Notebook on a minibinder for a PqqD family chaperone

The target is a lasso peptide biosynthesis PqqD family chaperone from Streptomyces, and the sequence shown may be one domain of it.

Target sequence: MRLAQSVSTLDTDDGTVLLHERDGKFYQLNATGSEVLSRLLAGERLPDVVSGIAERSGAVRETVHRDVTALIDRLRGAGLVAP

Starting binder, the first running best: MSERERRKYLLWGLIYIYKESKYKGKSPDIEKYLGPYNIPRGNLTVEELKELLKELEGKNTKTSKMMKEAIEEFIKELQ

Structure prediction before any mutation:
Amino acid sequence: MRLAQSVSTLDTDDGTVLLHERDGKFYQLNATGSEVLSRLLAGERLPDVVSGIAERSGAVRETVHRDVTALIDRLRGAGLVAP
Amino acid sequence: MSERERRKYLLWGLIYIYKESKYKGKSPDIEKYLGPYNIPRGNLTVEELKELLKELEGKNTKTSKMMKEAIEEFIKELQ
């Protein structure tokens, strides 16, 4: 997974802001979403990212998997990431 | 677009989102905001920027410092 060609990001203490340069739209990820994006862009596998978040947060792994999958689907739908 | 211009638009987006997201909880969801692609105006007025600057006055996180500095520059440009 990689950022789409015309997407820029700004990391903050509270998450990540993304700019889709072509359509002029801004998006915000909270701290957890920022971590998911960062790890997937770095080439980590989805199961490993999910497991890491679940262990650190104490959340049920299946819930984390569902939330992460939903986030990825929204990022793709917004044109922010590419296959 | 230059890296400086990209950063300027990202900072505008951050400030706009900060204003709008005061009423939203933390989530891994994407918050979608529409703003002028090449213009830092139209989504925030000088009055709103001054109010945000006052609200941020007592905050010293990295993000708050970035926003305060950017807000001061935007006010200068818009006046």
């Amino acid at each position: 997974m990689r950022l789409a060609q015309s997407v820029s990001t700004l990391d903050t203490d509270d998450g990540t802001v993304l700019l889709h340069e072509r359509d002029g739209k801004f998006y915000q990820l909270n701290a957890t979403g920022s971590e998911v994006l960062s790890r997937l862009l770095a080439g980590e596998r989805l199961p490993d990212v999910v497991s890491g978040i679940a262990e650190r947060s104490g959340a049920v792994r299946e819930t984390v998997h569902r939330d992460v999958t939903a986030l990825i689907d929204r990022l793709r739908g917004a044109g922010l990431v590419a296959p | 677009m230059s890296e400086r211009e990209r950063r300027k638009y990202l900072l505008w987006g951050l400030i706009y989102i900060y204003k709008e997201s005061k009423y939203k909880g933390k989530s891994p969801d994407i918050e979608k905001y529409l703003g002028p692609y090449n213009i830092p105006r139209g989504n925030l007025t000088v009055e709103e920027l001054k109010e945000l600057l006052k609200e941020l006055e007592g905050k010293n996180t990295k993000t708050s410092k970035m926003m305060k500095e950017a807000i001061e520059e935007f006010i200068k440009e818009l006046q």

Every structure here is predicted, and every verdict on binding is a computed one, drawn from how a structure prediction model rated the interface; nothing has been measured.

Candidate 1. The likely effect of K32F/Y37H is that binding gets neither stronger nor weaker, by the model's estimate. Lys32 lies in the loop before the binder's strand and has no lasting contact with the target; Phe32 finds none either. Tyr37, in the strand, only grazes target Gly24, and His37 makes similarly slight contact with target Lys25 and Phe26. Neither original side chain has much of a contact to lose, which probably explains the flat result. The starting design remains the running best, with Lys32 and Tyr37 in place.

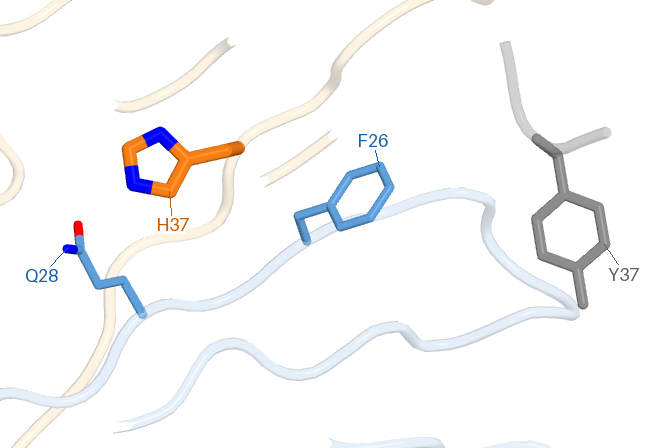
Close-up of Y37H, with the old side chain in gray, the new one in orange and target residues Phe26 and Gln28 in blue; the old binder is laid onto the new pose. The close-ups each come from a single predicted structure, whose polar contacts are dashed; the discussion ignores those that don't recur across predictions.

Candidate 2. Shown here is the binder carrying R6G/T63L, which is predicted to underperform the running best in binding the target. Arg6, near the start of helix 1, rests against target Glu21 and forms a salt bridge with it. Thr63, at the start of helix 3, touches target Thr12 and Asp13, and hydrogen-bonds to Asp13 through both its backbone and its side chain. The model gives no reliable placement for Gly6 or Leu63, so their new contacts cannot be read. Glycine has no charge to offer Glu21 and leucine's side chain cannot hydrogen-bond, so either loss may matter; the pair does not show which. Both substitutions are dropped.

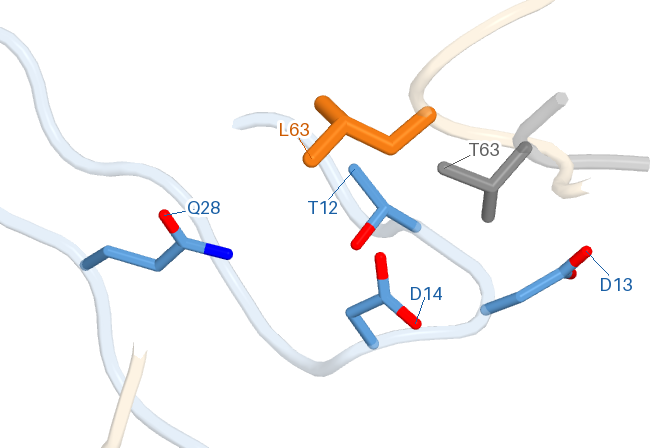
Close-up of T63L, with target residues Thr12, Asp13, Asp14 and Gln28.

Candidate 3. Record for P36E. Predicted outcome: gain of affinity. Pro36 sits in the binder's strand and has no lasting contact with the target. Glu36 lies against target Lys25 and Tyr27 and forms a salt bridge with Lys25. Nearby, binder Lys32 now pairs with target Asp67, and the backbone of binder Gly35 hydrogen-bonds to the backbone of target Gln28. A negative side chain facing a positive lysine is a plausible source of the gain. P36E is carried forward, and the design containing it becomes the running best.

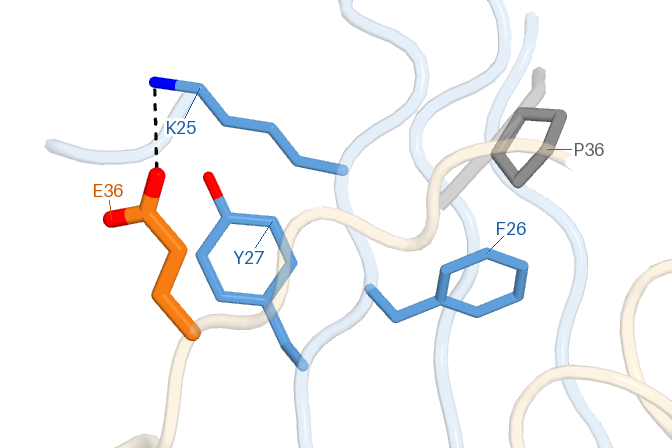
Close-up of P36E beside target residues Lys25, Phe26 and Tyr27, with the old binder laid onto the new pose.

Candidate 4. The G35T variant was built from the running best. Toward the target, it is modelled as much the weaker binder. Gly35 is in the strand, next to Glu36, and its backbone hydrogen-bonds to the backbone of target Gln28. With Thr35 the model offers no trustworthy placement, so the fate of that bond is unknown. Glycine has no side chain, and the likeliest reading is that there is little space here for the bulk threonine adds. Gly35 stays.

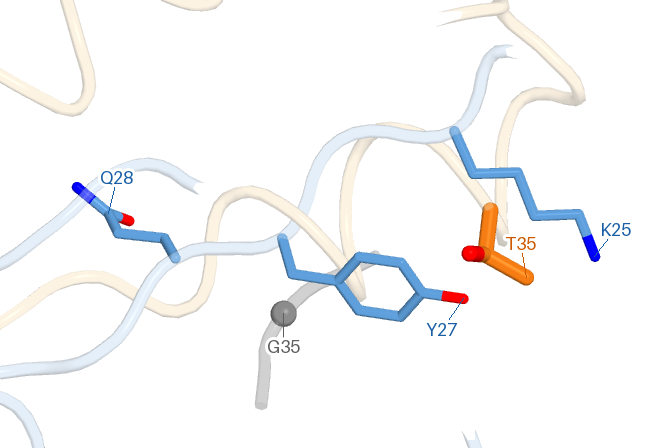
Close-up of G35T, with target residues Lys25, Tyr27 and Gln28; the variant is laid onto the earlier design's pose.

Candidate 5. The short version for I39V: likely no change, according to the prediction. Ile39 is in the loop just after the strand, where it rests against target Phe26. Val39 does the same. Valine is slightly smaller but just as nonpolar, which probably suffices to keep this contact with an aromatic ring. With no predicted gain, the running best keeps Ile39.

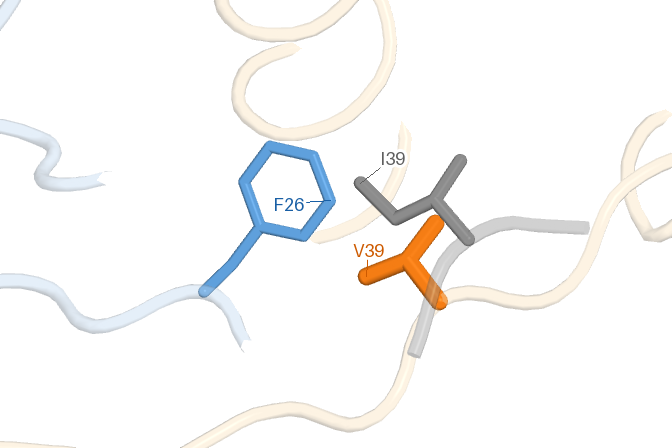
Close-up of I39V, with target residue Phe26.

Candidate 6. Binding of the binder after G35Y is predicted to be far worse than that of the running best. This is the strand glycine again, whose backbone pairs with that of target Gln28. Tyr35, like Thr35, receives no dependable placement, so its contacts cannot be described. Threonine and tyrosine differ greatly in size and shape, yet both are predicted to do severe harm, which supports the inference that any sizeable side chain is unwelcome here. The running best is unchanged.

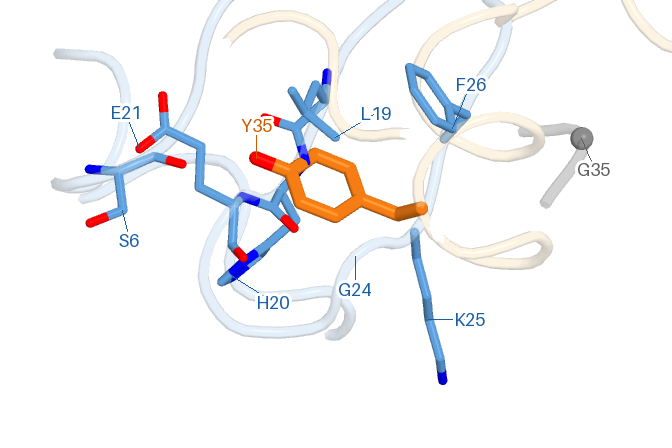
Close-up of G35Y, with target residues Ser6, Leu19, His20, Glu21, Gly24, Lys25 and Phe26; the variant is laid onto the earlier design's pose.

Candidate 7. The likely effect of L10V is that binding gets weaker, as the model sees it. Binder Leu10 sits on helix 1 and reaches across two target strands, touching Ser8, Thr9 and Leu10 on one and Val17, Leu18 and Leu19 on the other. Val10 keeps target Leu10, Val17 and Leu19 but loses Ser8, Thr9 and Leu18. Valine is nonpolar too, only shorter, so the probable cost is lost surface rather than wrong chemistry. Leu10 is retained.

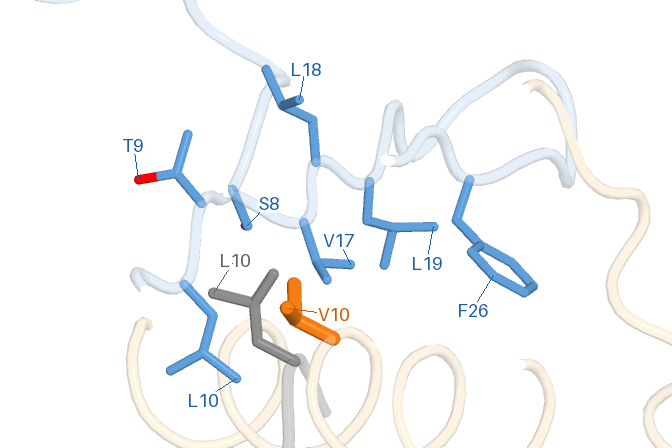
Close-up of L10V, with target residues Ser8, Thr9, Leu10, Val17, Leu18, Leu19 and Phe26.

Candidate 8. Shown here is the binder carrying I30K, which is predicted to outperform the running best in binding the target. Ile30 lies in the loop between helix 1 and the strand, where it makes only a slight contact with target Gln28. Lys30 makes no lasting contact at all. The listed contacts therefore do not explain the improvement, and the cause stays open. I30K joins P36E in the new running best.

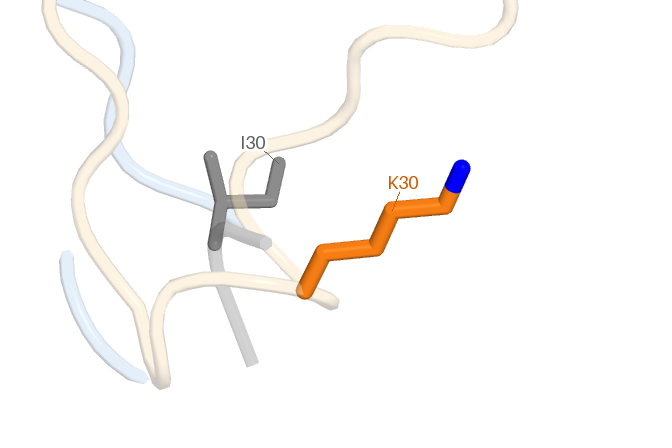
Close-up of I30K, with the old binder laid onto the new pose; no target residue is close enough to be drawn.

Candidate 9. Record for L14I/T63A. Predicted outcome: a large loss of affinity. Binder Leu14 is one helical turn beyond Leu10 and rests against target Leu10, Thr12 and Val17. Thr63 holds target Asp13 through backbone and side-chain hydrogen bonds and also touches Thr12. Neither Ile14 nor Ala63 is placed reliably. Alanine cannot make the side-chain hydrogen bonds of threonine, while isoleucine is as nonpolar as leucine but shaped differently; how much each contributes cannot be told from the pair. Leu14 and Thr63 both remain.

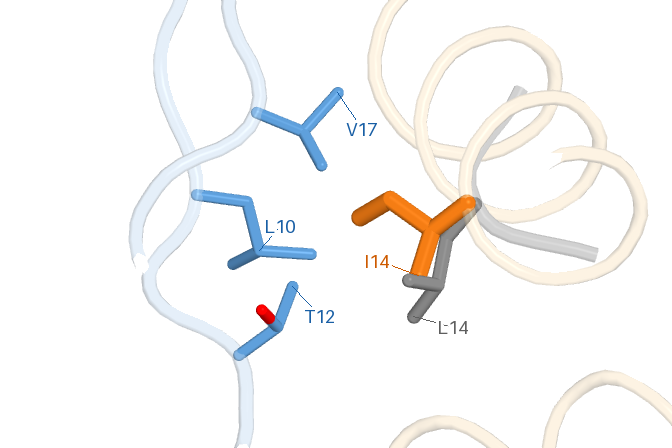
Close-up of L14I, with target residues Leu10, Thr12 and Val17.

Candidate 10. The L34R variant was built from the running best. Toward the target, it is predicted to be the weaker binder. Leu34, in the strand, nestles among target Tyr27, Leu29, Leu71, Arg74 and Leu75, and its backbone hydrogen-bonds to Arg74. Arg34 turns to Gln28 instead, touching it and hydrogen-bonding with it, including backbone to backbone. Binder Pro28 loses its contact with Gln28, and binder Tyr33 loses its packing and backbone pairing with target Asn30. A charged side chain is probably a poor substitute for leucine in such largely nonpolar surroundings. Leu34 stays.

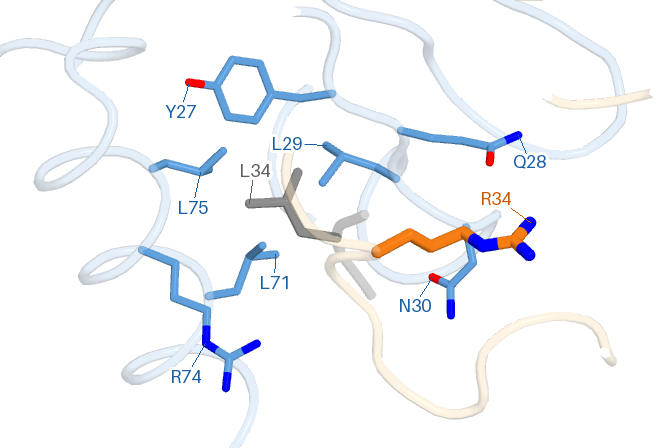
Close-up of L34R, with target residues Tyr27, Gln28, Leu29, Asn30, Leu71, Arg74 and Leu75.

Candidate 11. The short version for R6H: likely worse binding, on the model's reckoning. Arg6 forms its salt bridge with target Glu21 from helix 1. His6 still touches Glu21 and hydrogen-bonds to it, and does the same with target Ser8, but the salt bridge is gone. Elsewhere, binder Ile17 loses target Val17 and binder Met66 loses target Leu10. Histidine is mostly uncharged near neutral pH, so it is likely a weaker partner for a glutamate than arginine is. Arg6 is kept.

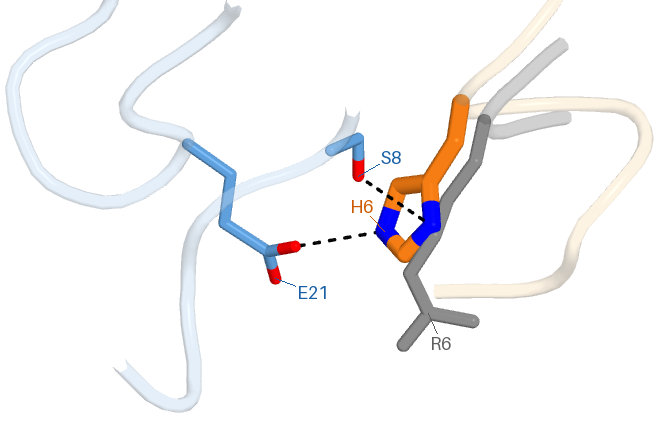
Close-up of R6H, with target residues Ser8 and Glu21.

Candidate 12. Binding of the binder after E36D is predicted to be on par with that of the running best. Glu36 forms a salt bridge with target Lys25 and lies against Tyr27. Asp36 keeps the contact with Tyr27, but the salt bridge no longer appears. Aspartate has the same negative charge on a shorter side chain, and perhaps the charge near Lys25 still helps without a close pairing. Glu36 remains in the running best.

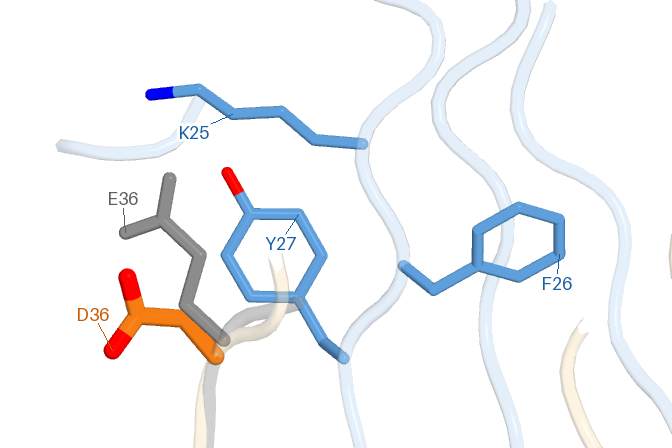
Close-up of E36D, with target residues Lys25, Phe26 and Tyr27.

Candidate 13. The likely effect of E36W/M66Y is that binding gets much weaker, in the model's view. Glu36 pairs with target Lys25 and touches Tyr27 from the strand; Met66, on helix 3, rests against target Leu10. Neither Trp36 nor Tyr66 is given a reliable position. Tryptophan lacks the negative charge that suits Lys25, and both new side chains are bulky, but the two changes came together and the blame cannot be divided. The running best keeps Glu36 and Met66.

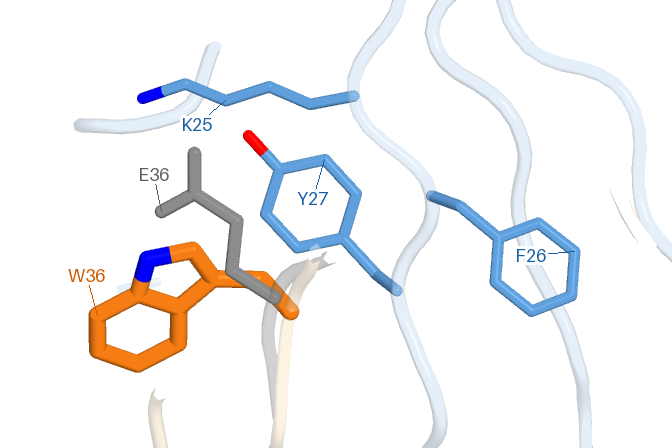
Close-up of E36W, with target residues Lys25, Phe26 and Tyr27.

Candidate 14. Shown here is the binder carrying E31R, which is predicted to match the running best in binding the target. Glu31, in the loop before the strand, contributes a backbone hydrogen bond to target Arg74. Arg31 loses that bond but forms a salt bridge with target Asp67, as opposite charges allow. Binder Lys30 also gains a backbone hydrogen bond to target Asn30, while binder Ile17 loses its contact with target Val17. Gains and losses may simply offset each other. Glu31 stays.

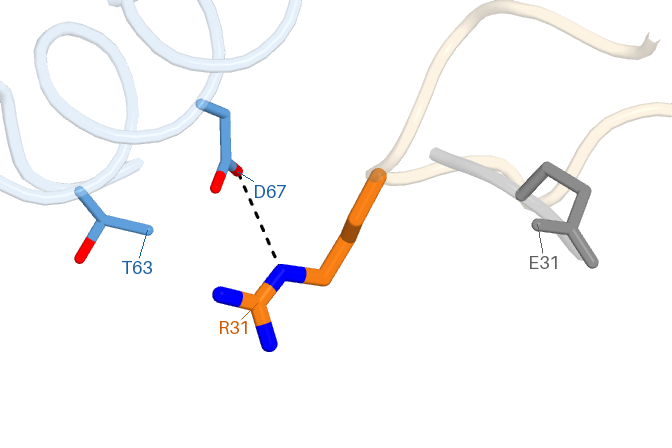
Close-up of E31R, with target residues Thr63 and Asp67; the old binder is laid onto the new pose.

Candidate 15. Record for L34E. Predicted outcome: loss of affinity. Leu34 fills the space among target Tyr27, Leu29, Leu71, Arg74 and Leu75, with a backbone hydrogen bond to Arg74. Glu34 keeps only Leu29 and Leu71. Binder Lys32 picks up a contact with Arg74, and binder Ile17 loses target Val17. Arginine and glutamate carry opposite charges, yet both are predicted to weaken binding here, so the likelier problem is a charged group in place of a nonpolar one, whatever its sign. Leu34 is retained.

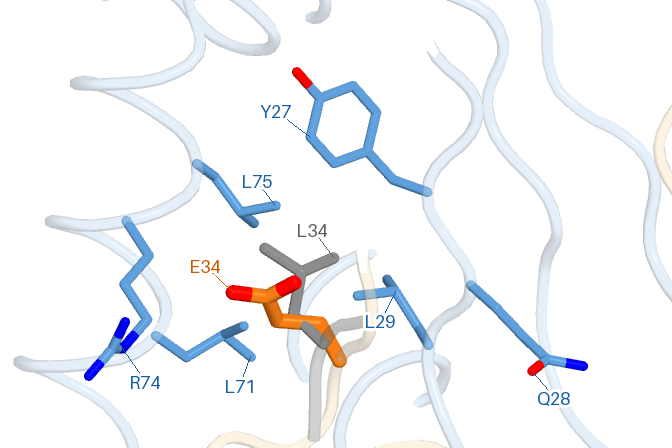
Close-up of L34E, with target residues Tyr27, Gln28, Leu29, Leu71, Arg74 and Leu75.

Candidate 16. The R6K/I39P variant was built from the running best. Toward the target, it is predicted to be the stronger binder. Lys6 does what Arg6 did, touching target Glu21 and forming a salt bridge with it. Pro39 also keeps the contact that Ile39 had with target Phe26. Since both sites look the same before and after, the contacts do not explain the improvement, and the pair alone does not say which substitution brings it. Both are carried forward, alongside P36E and I30K, in the new running best.

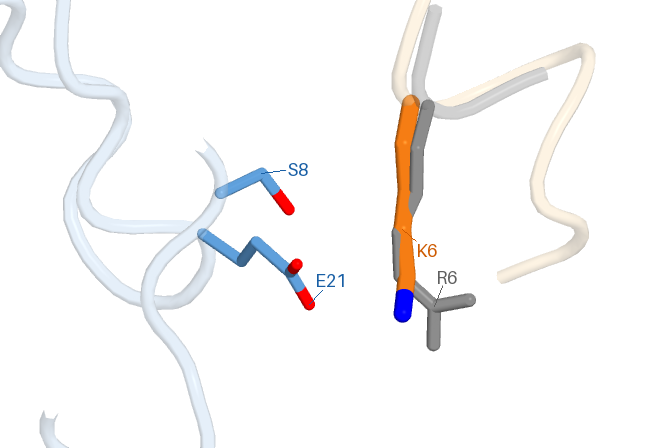
Close-up of R6K, with target residues Ser8 and Glu21.

Candidate 17. The short version for K6R: likely no change, as computed. This puts arginine back at position 6 while leaving Pro39 in place. Arg6 and Lys6 both touch target Glu21 and form the salt bridge, and a positive charge is probably what counts here. The result also bears on the previous candidate: if lysine and arginine are equivalent, most of that predicted gain probably came from I39P. The running best keeps Lys6.

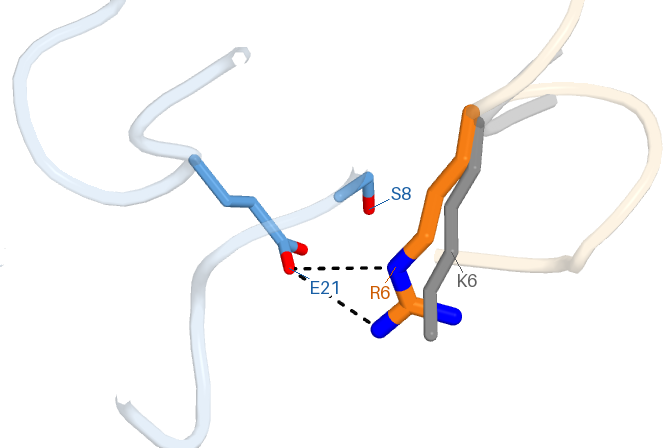
Close-up of K6R, with target residues Ser8 and Glu21.

Candidate 18. Binding of the binder after L10A is predicted to be far worse than that of the running best. Leu10 on helix 1 spans target Ser8, Thr9, Leu10, Val17, Leu18 and Leu19. Ala10 holds on to Leu19 alone, and binder Thr61 loses its hydrogen bond to target Asp13. Valine at this position was predicted to cost less than alanine does, which fits the inference that binding falls as the nonpolar side chain shrinks. Leu10 stays.

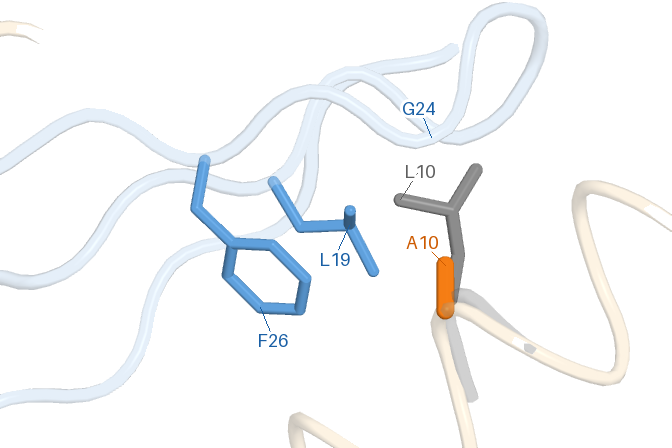
Close-up of L10A, with target residues Leu19, Gly24 and Phe26; the old binder is laid onto the new pose.

Candidate 19. The likely effect of E31K/Y33P is that binding gets much weaker, by the model's estimate. Tyr33, in the loop entering the strand, lies against target Asn30, Thr32, Gly33, Asp67, Val68 and Leu71, and pairs backbone to backbone with Asn30. Pro33 keeps the backbone pairing but, of the packing, only Leu71. Lys31 has no lasting contact, so the backbone hydrogen bond from Glu31 to target Arg74 is gone. Binder Tyr9, Pro28 and Asp29 also lose contacts. The loss of tyrosine's broad aromatic surface is a likely cause, especially as E31R was predicted to be harmless, but the pair does not prove it. Neither substitution is kept.

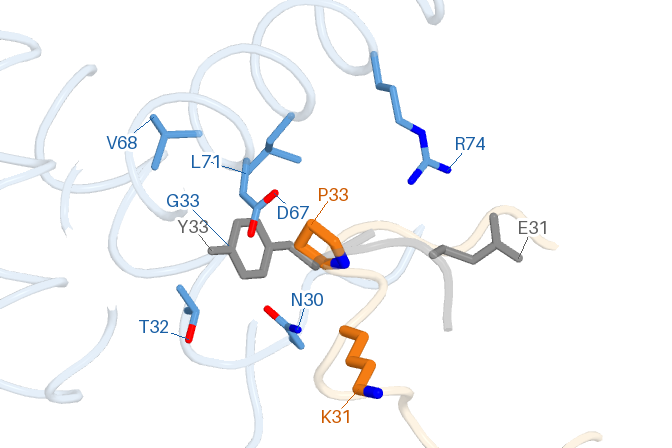
Close-up of Y33P and E31K, with target residues Asn30, Thr32, Gly33, Asp67, Val68, Leu71 and Arg74.

The overall best is therefore the design from candidate 16, which carries R6K, I30K, P36E and I39P. It is predicted to bind far better than the starting design.

Final binder: MSEREKRKYLLWGLIYIYKESKYKGKSPDKEKYLGEYNPPRGNLTVEELKELLKELEGKNTKTSKMMKEAIEEFIKELQ

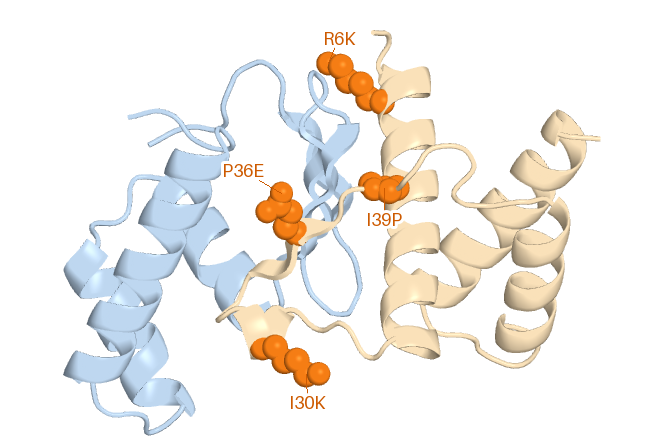
The whole final complex, with the target in pale blue, the binder in pale orange and the side chains that differ from the start as orange spheres.

What the predictions favor for this target is a nonpolar helix face beside a strand with strict demands. On helix 1, position 10 calls for a full-length leucine against the target's two strands: valine is predicted to cost affinity and alanine to cost much more. Leu14 rests on the same patch and is best left alone, though its only test was shared with T63A. Position 6 favors a positive charge opposite target Glu21; lysine and arginine look equivalent, and histidine looks worse.

In the strand, position 34 favors a nonpolar side chain, since charges of either sign are predicted to weaken binding. Position 35 favors glycine, with threonine and tyrosine both predicted to be severely harmful. Position 36 favors an acid near target Lys25, glutamate or aspartate; tryptophan is a doubtful choice, tested only together with M66Y. Just before the strand, Tyr33 appears valuable for its broad contact with the target's helices and the loop beside them, with the caveat that Y33P came with E31K.

Other sites look more forgiving. Position 39 accepts isoleucine or valine against target Phe26, and proline is probably better still. Position 31 tolerates arginine, and lysine at position 30 is favored for reasons the contacts do not show. On helix 3, Thr63 is worth keeping for its hydrogen bonds to target Asp13, although both substitutions there were tested in pairs. Above all, the predictions advise against shortening Leu10, placing a charge at position 34 or adding any side chain at Gly35.